Changing an antibody Fv against a Rieske domain-containing protein

A single tryptophan lies among the loops, strands and short helical stretches of the site studied here. The target was a Rieske domain-containing protein from a Pelagibacterales bacterium, possibly one domain of it, and the binder was an antibody Fv. All structures and binding effects reported here were predicted, and none came from measurement.

Target sequence: MVNSNSNIYKGYNQAKPVGYDKEISHTNFGTPGGEYLRRYWHPVALTSEVSTTPLQIKILGEDLVIFKTTKNKIGLVHKNCPHRRASLVYGKCETNGIRCCYHGWLFSPDGEILETPGEDPDSKQAEQVRKKFKLGAYPIKEFNGIVFAYMGPPEKIPHFLIMMRMKFQIL

Starting binder: VH: EVQLQQSGAELVRPGASVKLSCTASGFSVDDYNIHWVKQRPEQGLEWIGRISIVIDDTEYDPSFQGKATITADTSSNTAYLELSSLTSEDTAVYYCTRNKLFGLGPFDYWGQGTSVTVSS VL: DIQMTQSPASLSASVGETVTITCRASGNVYKKLAWYQQKQGKSPQLLVYNADDLADGVPSRFSGSGSGTQYSLKINSLQPEDFGSYYCQHNLDSDPITFGGGTKLEVK

Modelled complex:
């Protein structure tokens, strides 16, 4: 038998990840693969799919919600409200953003906290809440019926038109 | 040091066009929204619009649609405001200013202003 | 679109006095409101953002407050350099940016 010493066959076991190594095998935030891919604008939805009904999507290992305000502004935000982690998939799209269903926090398409019902907006407690909690958001661009997003470092955003011209000049 | 240096004063005829410039130093225009603001003599401030260069997006106040065109050139770190079909109502000082590309931030730095005079 | 109504349009005060300038929005601006100072012949300068956050280098005698549709700028113990014009401004994704009509603060 060629593999009579199969118990000493080490190639497969050494190549197999020791445990679950998310940084090597995934595109999650902070992984080598994820950080490389985030440097580009990516298609994330068809324009026709985006409405005032929040849509859950998963991109580069992140659970996100894409939505449209009643004034047609598109936002791409993290799925879970930072307050109580309620899903924004069940949120209400309003004129200025998306309202979480649990405690009614309102977030802009840029992820800014606009309203925290039940807090005195002038109190120090409300100010500390707005500074402590952040809703992750990503820039978007609609182009030819497709919504693109940039999920990389803010200071490294590639020019959208230059990137699109390079893609069409594949020779 | 952050600066927005605007082009010099303009004296123009009614019906003509003018193109104003706003050159940034100490930061890249790619990292910010560049806005234009109008101020007529003895009057308040009016937002004209903005450009977000890397996103390839512009936005204008409805009252400036068709009047103003905002462009930019990253290689010269400069934004531009073109005003068309000039009338006496366009006589004003025009400011450029910036806010962070993302996050609804305030206008933290302003250019010195460019005076445009439309004389018949 | 959101309109900003600023009052008073002009105000006379003496050095050492405390003054309050108000700004009313036609709809909720969610504390996304800034205040600017413009001295005669100069460009505007940021004083306050997010309704109540002081910009770097702004003296503590300036304070902003408000929420919803009602906002105020308070200047305690006026100094000679505080005279000039003041403007409020909102910034929301869904609406064009607008400024208040301004308040001219003059020496009495």

Numbering runs sequentially along each chain, with binder residues marked heavy or light. In the starting model, heavy CDR-H2 lay against target Trp41, Lys141 and the stretch from Ile157 to Leu161, while light CDR-L1 reached from target Asn96 to Arg130. This design was the first running best.

1. Changing heavy valine 54 to alanine and light aspartate 95 to tyrosine seemed to leave predicted affinity intact. In CDR-H2, alanine lost the valine's packing on target Ile157 and His159 but kept the backbone hydrogen bond to Phe160, which needs no particular side chain. In CDR-L3, tyrosine exchanged a salt bridge with target Lys71 for packing on Lys71 and Thr95. Neither change was kept.

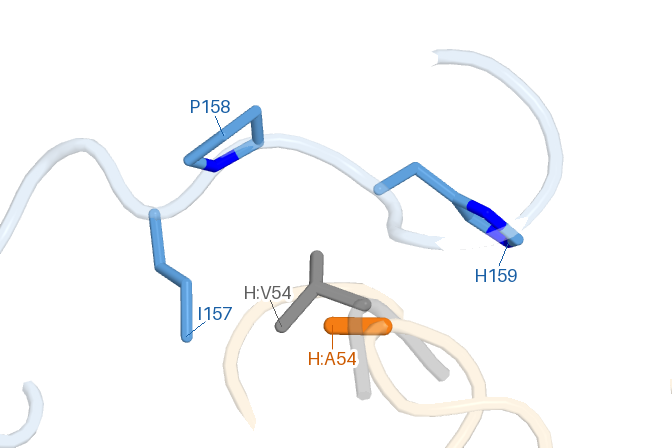
Heavy valine 54 to alanine beside target Ile157 and His159, with the old side chain gray, the new one orange and target residues blue. In every panel, a dashed line is a polar contact in that particular model; the description keeps to bonds found in a majority of the models.

2. The binder bearing heavy aspartate 30 to serine and light lysine 31 to histidine was predicted to bind about as well as the running best. In CDR-H1, serine gave up the aspartate's hydrogen bond to target His159. Histidine lost the lysine's bonds to target Pro121 and Asp122, but still touched Arg130 without pressing a full positive charge against it. Losses and relief may have balanced, and the running best stood.

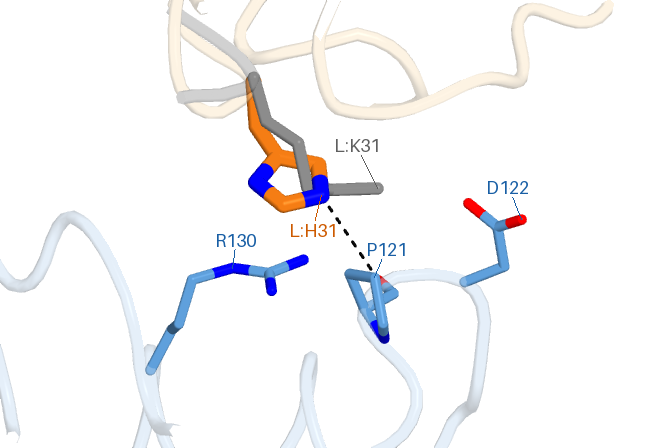
Light lysine 31 to histidine, with target Pro121, Asp122 and Arg130.

3. With heavy aspartate 31 changed to arginine and heavy isoleucine 55 to threonine, predicted affinity increased. The aspartate had only grazed target Glu155, whereas arginine, a long hydrogen-bond donor, reached the backbone of Glu155 and Ile157. Threonine stayed against target Trp41 and made a backbone hydrogen bond to Lys141, whose salt bridge passed from heavy Asp56 to heavy Asp57. Either change could have helped, and both were carried forward.

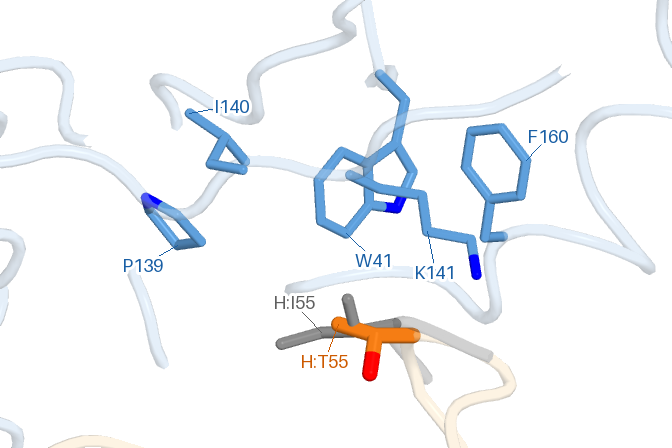
Heavy isoleucine 55 to threonine, with target Trp41 and Lys141.

4. Modelling of heavy valine 54 to arginine with heavy leucine 104 to glutamate placed the variant below the running best. Arginine extended the packing from target Ile157 to Pro158 and His159, although heavy Arg31 lost its bond to Ile157. In CDR-H3, glutamate replaced a marginal contact with a negative charge close to target Asp110 and Glu112. Repulsion there was a plausible cause, and the pair was dropped.

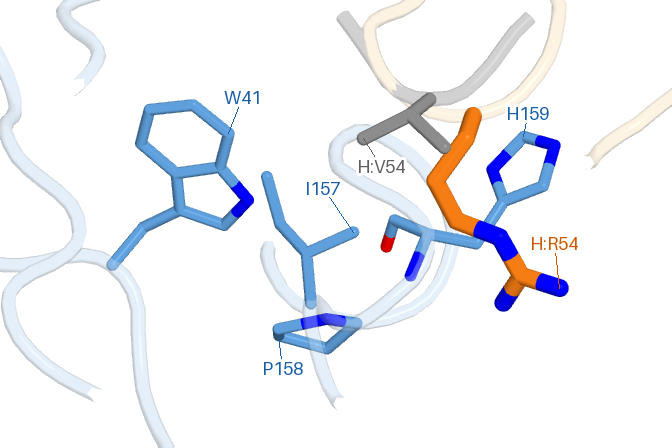
Heavy valine 54 to arginine, with target Ile157, Pro158 and His159.

5. When light lysine 31 was changed to histidine and light aspartate 52 to asparagine, modelled binding strengthened. Histidine again gave up the salt bridge with target Asp122 and eased the like-charge contact with Arg130. Asparagine just reached target Glu127, and neighbouring light Asp53 gained a salt bridge with Lys131. Since the histidine had brought no net gain in variant 2, removing an acid near Glu127 may have mattered, though the accompanying changes differed. This became the running best.

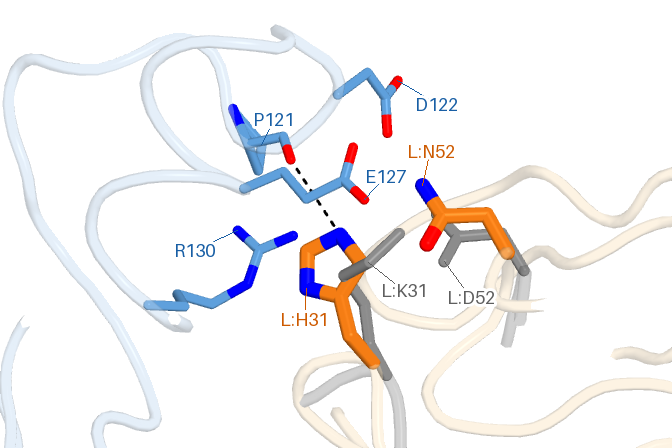
Light lysine 31 to histidine and light aspartate 52 to asparagine, with target Asp122, Glu127 and Arg130.

6. Carrying heavy aspartate 56 to valine and light tyrosine 30 to arginine, the binder was impaired in predicted binding. Valine still touched target Leu161, but the backbone hydrogen bond to Lys141 disappeared. The tyrosine had lain across target Asn96, Leu106, Leu114 and Glu115. Arginine bonded to Asn96 and Glu115, yet brought its charge near Arg99 and was perhaps a poorer cover for the leucines than a flat ring. Both changes were discarded.

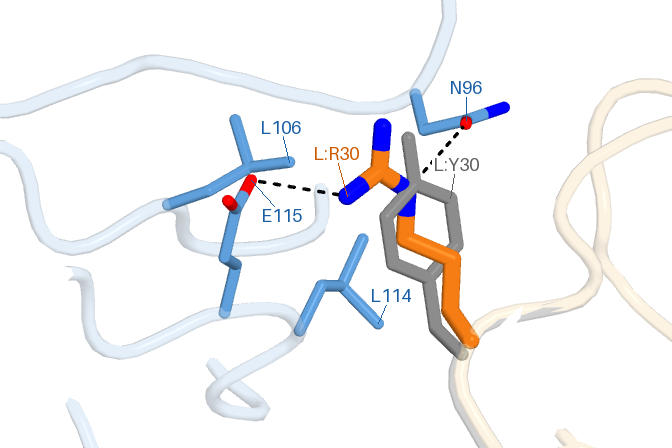
Light tyrosine 30 to arginine, with target Asn96, Leu106, Leu114 and Glu115.

7. Changing heavy aspartate 30 to asparagine and heavy valine 54 to alanine appeared to enhance affinity in the model. Asparagine left target His159 to pack on Ile157 and hydrogen-bond to its backbone; an amide can donate such a bond, which a carboxylate cannot. Heavy Arg31 traded its backbone bonds for packing on target Pro154 and Glu155. Alanine preserved the valine's contacts, making asparagine the likelier contributor, though it was not tested alone. Both changes were carried forward.

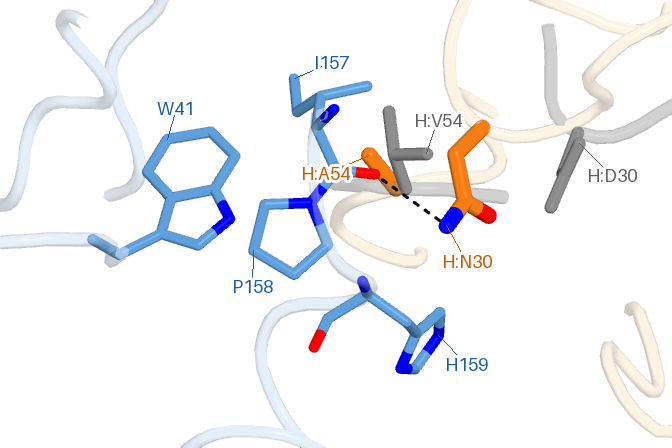
Heavy valine 54 to alanine and heavy aspartate 30 to asparagine, with target Ile157, Pro158 and His159.

8. The binder bearing heavy arginine 31 to glutamate and light tyrosine 30 to aspartate was expected to bind far worse than the running best. Glutamate kept the packing on target Pro154 and Glu155, and aspartate hydrogen-bonded to Asn96 while losing Leu106. Each, however, set an acid beside a target acid, Glu155 and Glu115 respectively. Repulsion and the missing ring probably outweighed the new hydrogen bonds, and the variant was rejected.

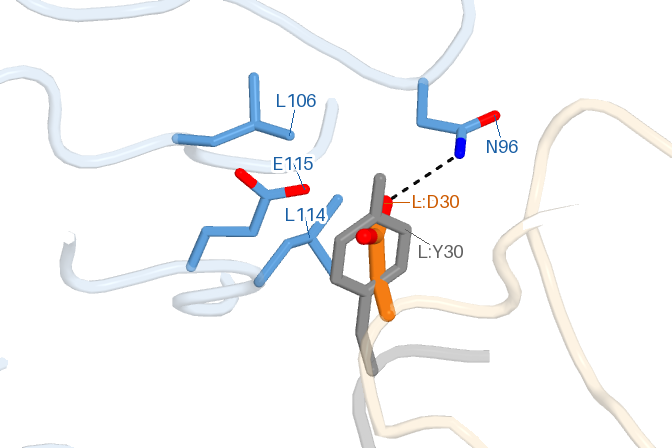
Light tyrosine 30 to aspartate, with target Asn96, Leu106, Leu114 and Glu115.

9. With light aspartate 93 changed to threonine and light aspartate 95 to glutamine, predicted affinity stayed about the same. Threonine replaced a like-charge contact with target Asp110 by a hydrogen bond, but the backbone bond to Lys73 was lost. Glutamine traded the salt bridge with target Lys71 for a hydrogen bond to Asn96. As in variant 1, that bridge seemed replaceable. The running best was unchanged.

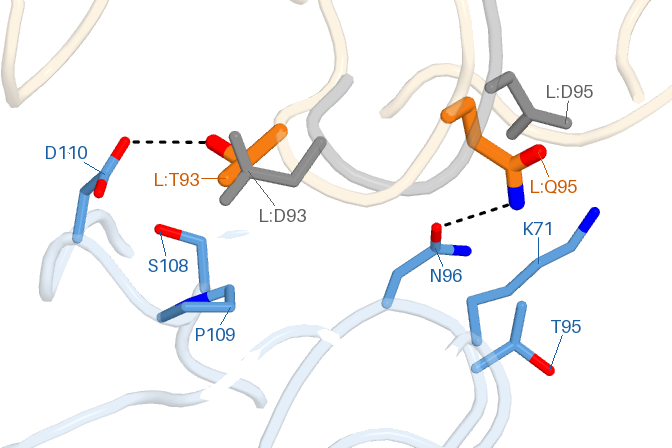
Light aspartate 93 to threonine and light aspartate 95 to glutamine, with target Lys71, Asn96 and Asp110.

10. Modelling of heavy threonine 55 back to isoleucine with heavy leucine 104 to tyrosine placed the variant far below the running best. Isoleucine retained target Trp41 and the backbone bond to Lys141, but no longer packed on that lysine, and heavy Ala54 lost Ile157. Tyrosine added target Ser108 to the leucine's contact with Glu112. The extra bulk may have fitted poorly, but these modest contact shifts did not explain so large a fall. Neither change was kept.

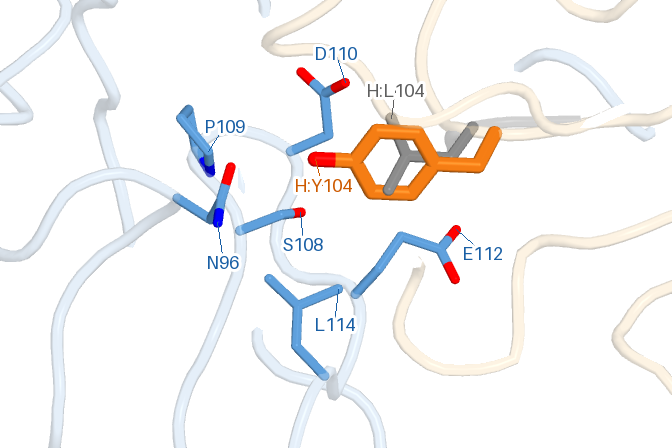
Heavy leucine 104 to tyrosine, with target Ser108, Asp110 and Glu112.

11. When heavy aspartate 56 was changed to leucine and light leucine 92 to proline, predicted binding weakened greatly. The new leucine packed on target Leu161 but forfeited the aspartate's hydrogen bond to His159. Proline, which restricts the backbone, lost the slight contact of CDR-L3 position 92 with target Asn96 and Leu114. The binder shifted on the target, and heavy Phe102 left Asp110 and Ala137. Either change might have unseated it, and both were dropped.

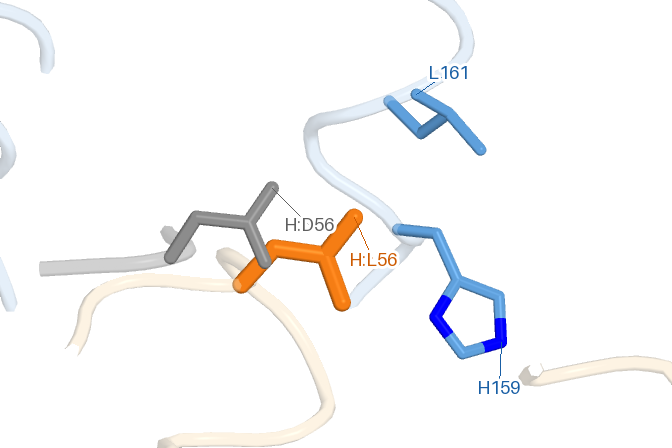
Heavy aspartate 56 to leucine, with target His159 and Leu161.

12. Carrying heavy serine 28 to threonine and heavy leucine 104 to alanine, the binder was essentially unchanged in predicted binding. Threonine, like serine, only brushed target Glu155. Alanine gave up the packing on target Glu112 and scarcely reached Asp110. The leucine therefore appeared to contribute little, and shrinking it was tolerated where variants with an acid or a ring had not been. The running best remained.

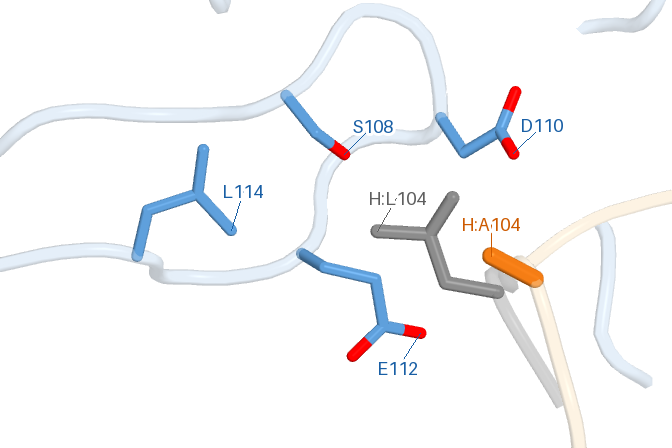
Heavy leucine 104 to alanine, with target Asp110 and Glu112.

13. Changing heavy phenylalanine 102 to alanine and light asparagine 52 to methionine seemed to leave computed affinity intact. Alanine kept target Asp110 but lost the ring's packing on Ala137, Tyr138 and Pro139. Methionine replaced the asparagine's hydrogen bond to target Glu127 with packing on Asp122 and Glu127. Either the ring mattered less than its contacts suggested or methionine compensated. The pair was not adopted.

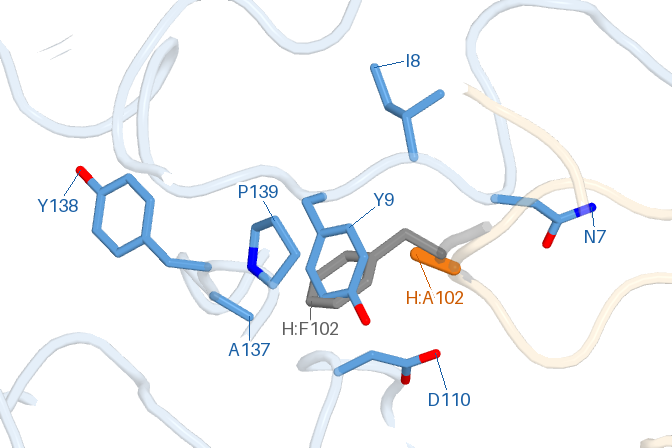
Heavy phenylalanine 102 to alanine, with target Asp110, Ala137, Tyr138 and Pro139.

14. The binder bearing heavy leucine 101 to methionine and heavy phenylalanine 102 to tyrosine was predicted to hold the target about as well as the running best. Methionine packed on target Pro139, which leucine had only skimmed. Tyrosine lost target Ala137 and Tyr138 but gained a hydrogen bond to the backbone of Ile140. This part of CDR-H3 again seemed permissive, and the running best stood.

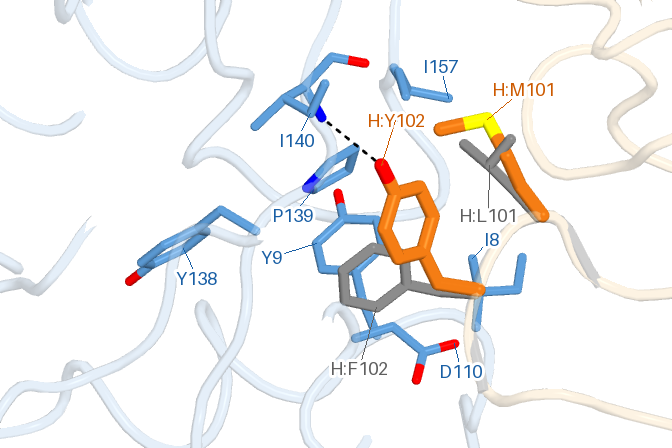
Heavy phenylalanine 102 to tyrosine and heavy leucine 101 to methionine, with target Asp110, Pro139 and Ile140.

15. With light asparagine 52 changed to glutamine and light leucine 92 to phenylalanine, predicted affinity decreased sharply. Glutamine touched target Glu127 without hydrogen-bonding to it, while phenylalanine packed more closely than leucine on Asn96 and Leu114. The methionine variant had lost the same bond without penalty, so suspicion fell on the ring, especially as heavy Thr55, across the interface, lost packing on target Lys141. The cause remained uncertain, and neither change was kept.

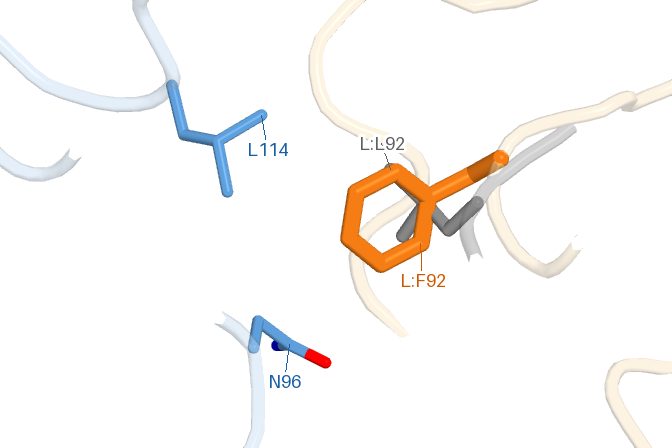
Light leucine 92 to phenylalanine, with target Asn96 and Leu114.

16. Modelling of heavy asparagine 30 back to aspartate with light asparagine 52 to histidine placed the variant below the running best. Aspartate returned from target Ile157 to His159, and heavy Ile53 lost its backbone bond to His159. Histidine hydrogen-bonded to target Asp122 instead of Glu127. The result agreed with a preference for the amide at heavy position 30, without isolating it, and the pair was discarded.

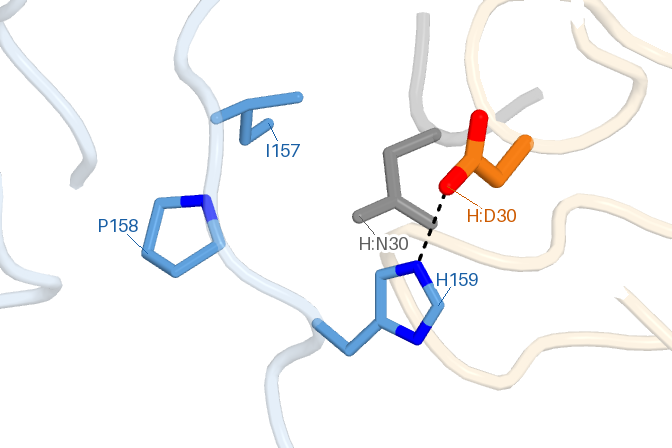
Heavy asparagine 30 to aspartate, with target Ile157, Pro158 and His159.

The best design overall was variant 7, which had a confidently modelled interface and was predicted to bind far better than the start. It carried the new residues heavy Asn30, Arg31, Ala54 and Thr55, and light His31 and Asn52.

Final binder: VH: EVQLQQSGAELVRPGASVKLSCTASGFSVNRYNIHWVKQRPEQGLEWIGRISIATDDTEYDPSFQGKATITADTSSNTAYLELSSLTSEDTAVYYCTRNKLFGLGPFDYWGQGTSVTVSS VL: DIQMTQSPASLSASVGETVTITCRASGNVYHKLAWYQQKQGKSPQLLVYNANDLADGVPSRFSGSGSGTQYSLKINSLQPEDFGSYYCQHNLDSDPITFGGGTKLEVK

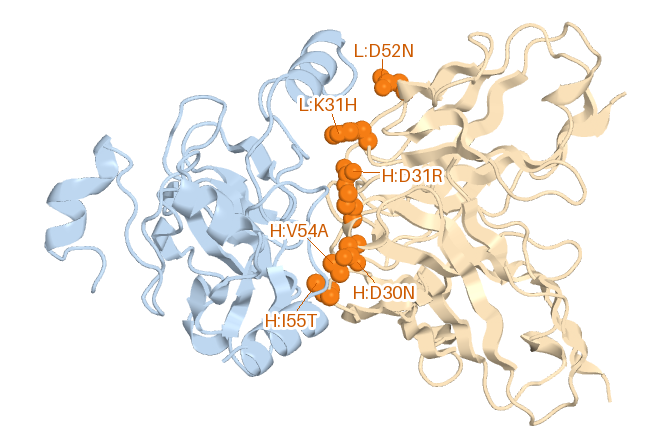
The final complex, with the target pale blue, the binder pale orange and the side chains that differ from the start as orange spheres.

Because the changes came in pairs, the preference at any one position remains an inference. On the heavy chain, the predictions favored an amide at 30 for the backbone of target Ile157, arginine at 31 beside Glu155, a small residue at 54 with its backbone bonded to Phe160, threonine at 55 against Trp41 and Lys141, and aspartate at 56 near His159. On the light chain, they favored tyrosine at 30 over target Leu106 and Leu114, histidine at 31 beside Arg130, and a neutral residue at 52 near Glu127, either asparagine or perhaps methionine. Heavy 101 and 102 and light 93 and 95 allowed some freedom.

The predictions disfavored acids facing target Asp110, Glu112, Glu115 or Glu155 from heavy 104, light 30 or heavy 31. They also weighed against aliphatic residues at heavy 56, a ring at heavy 104, and proline or phenylalanine at light 92.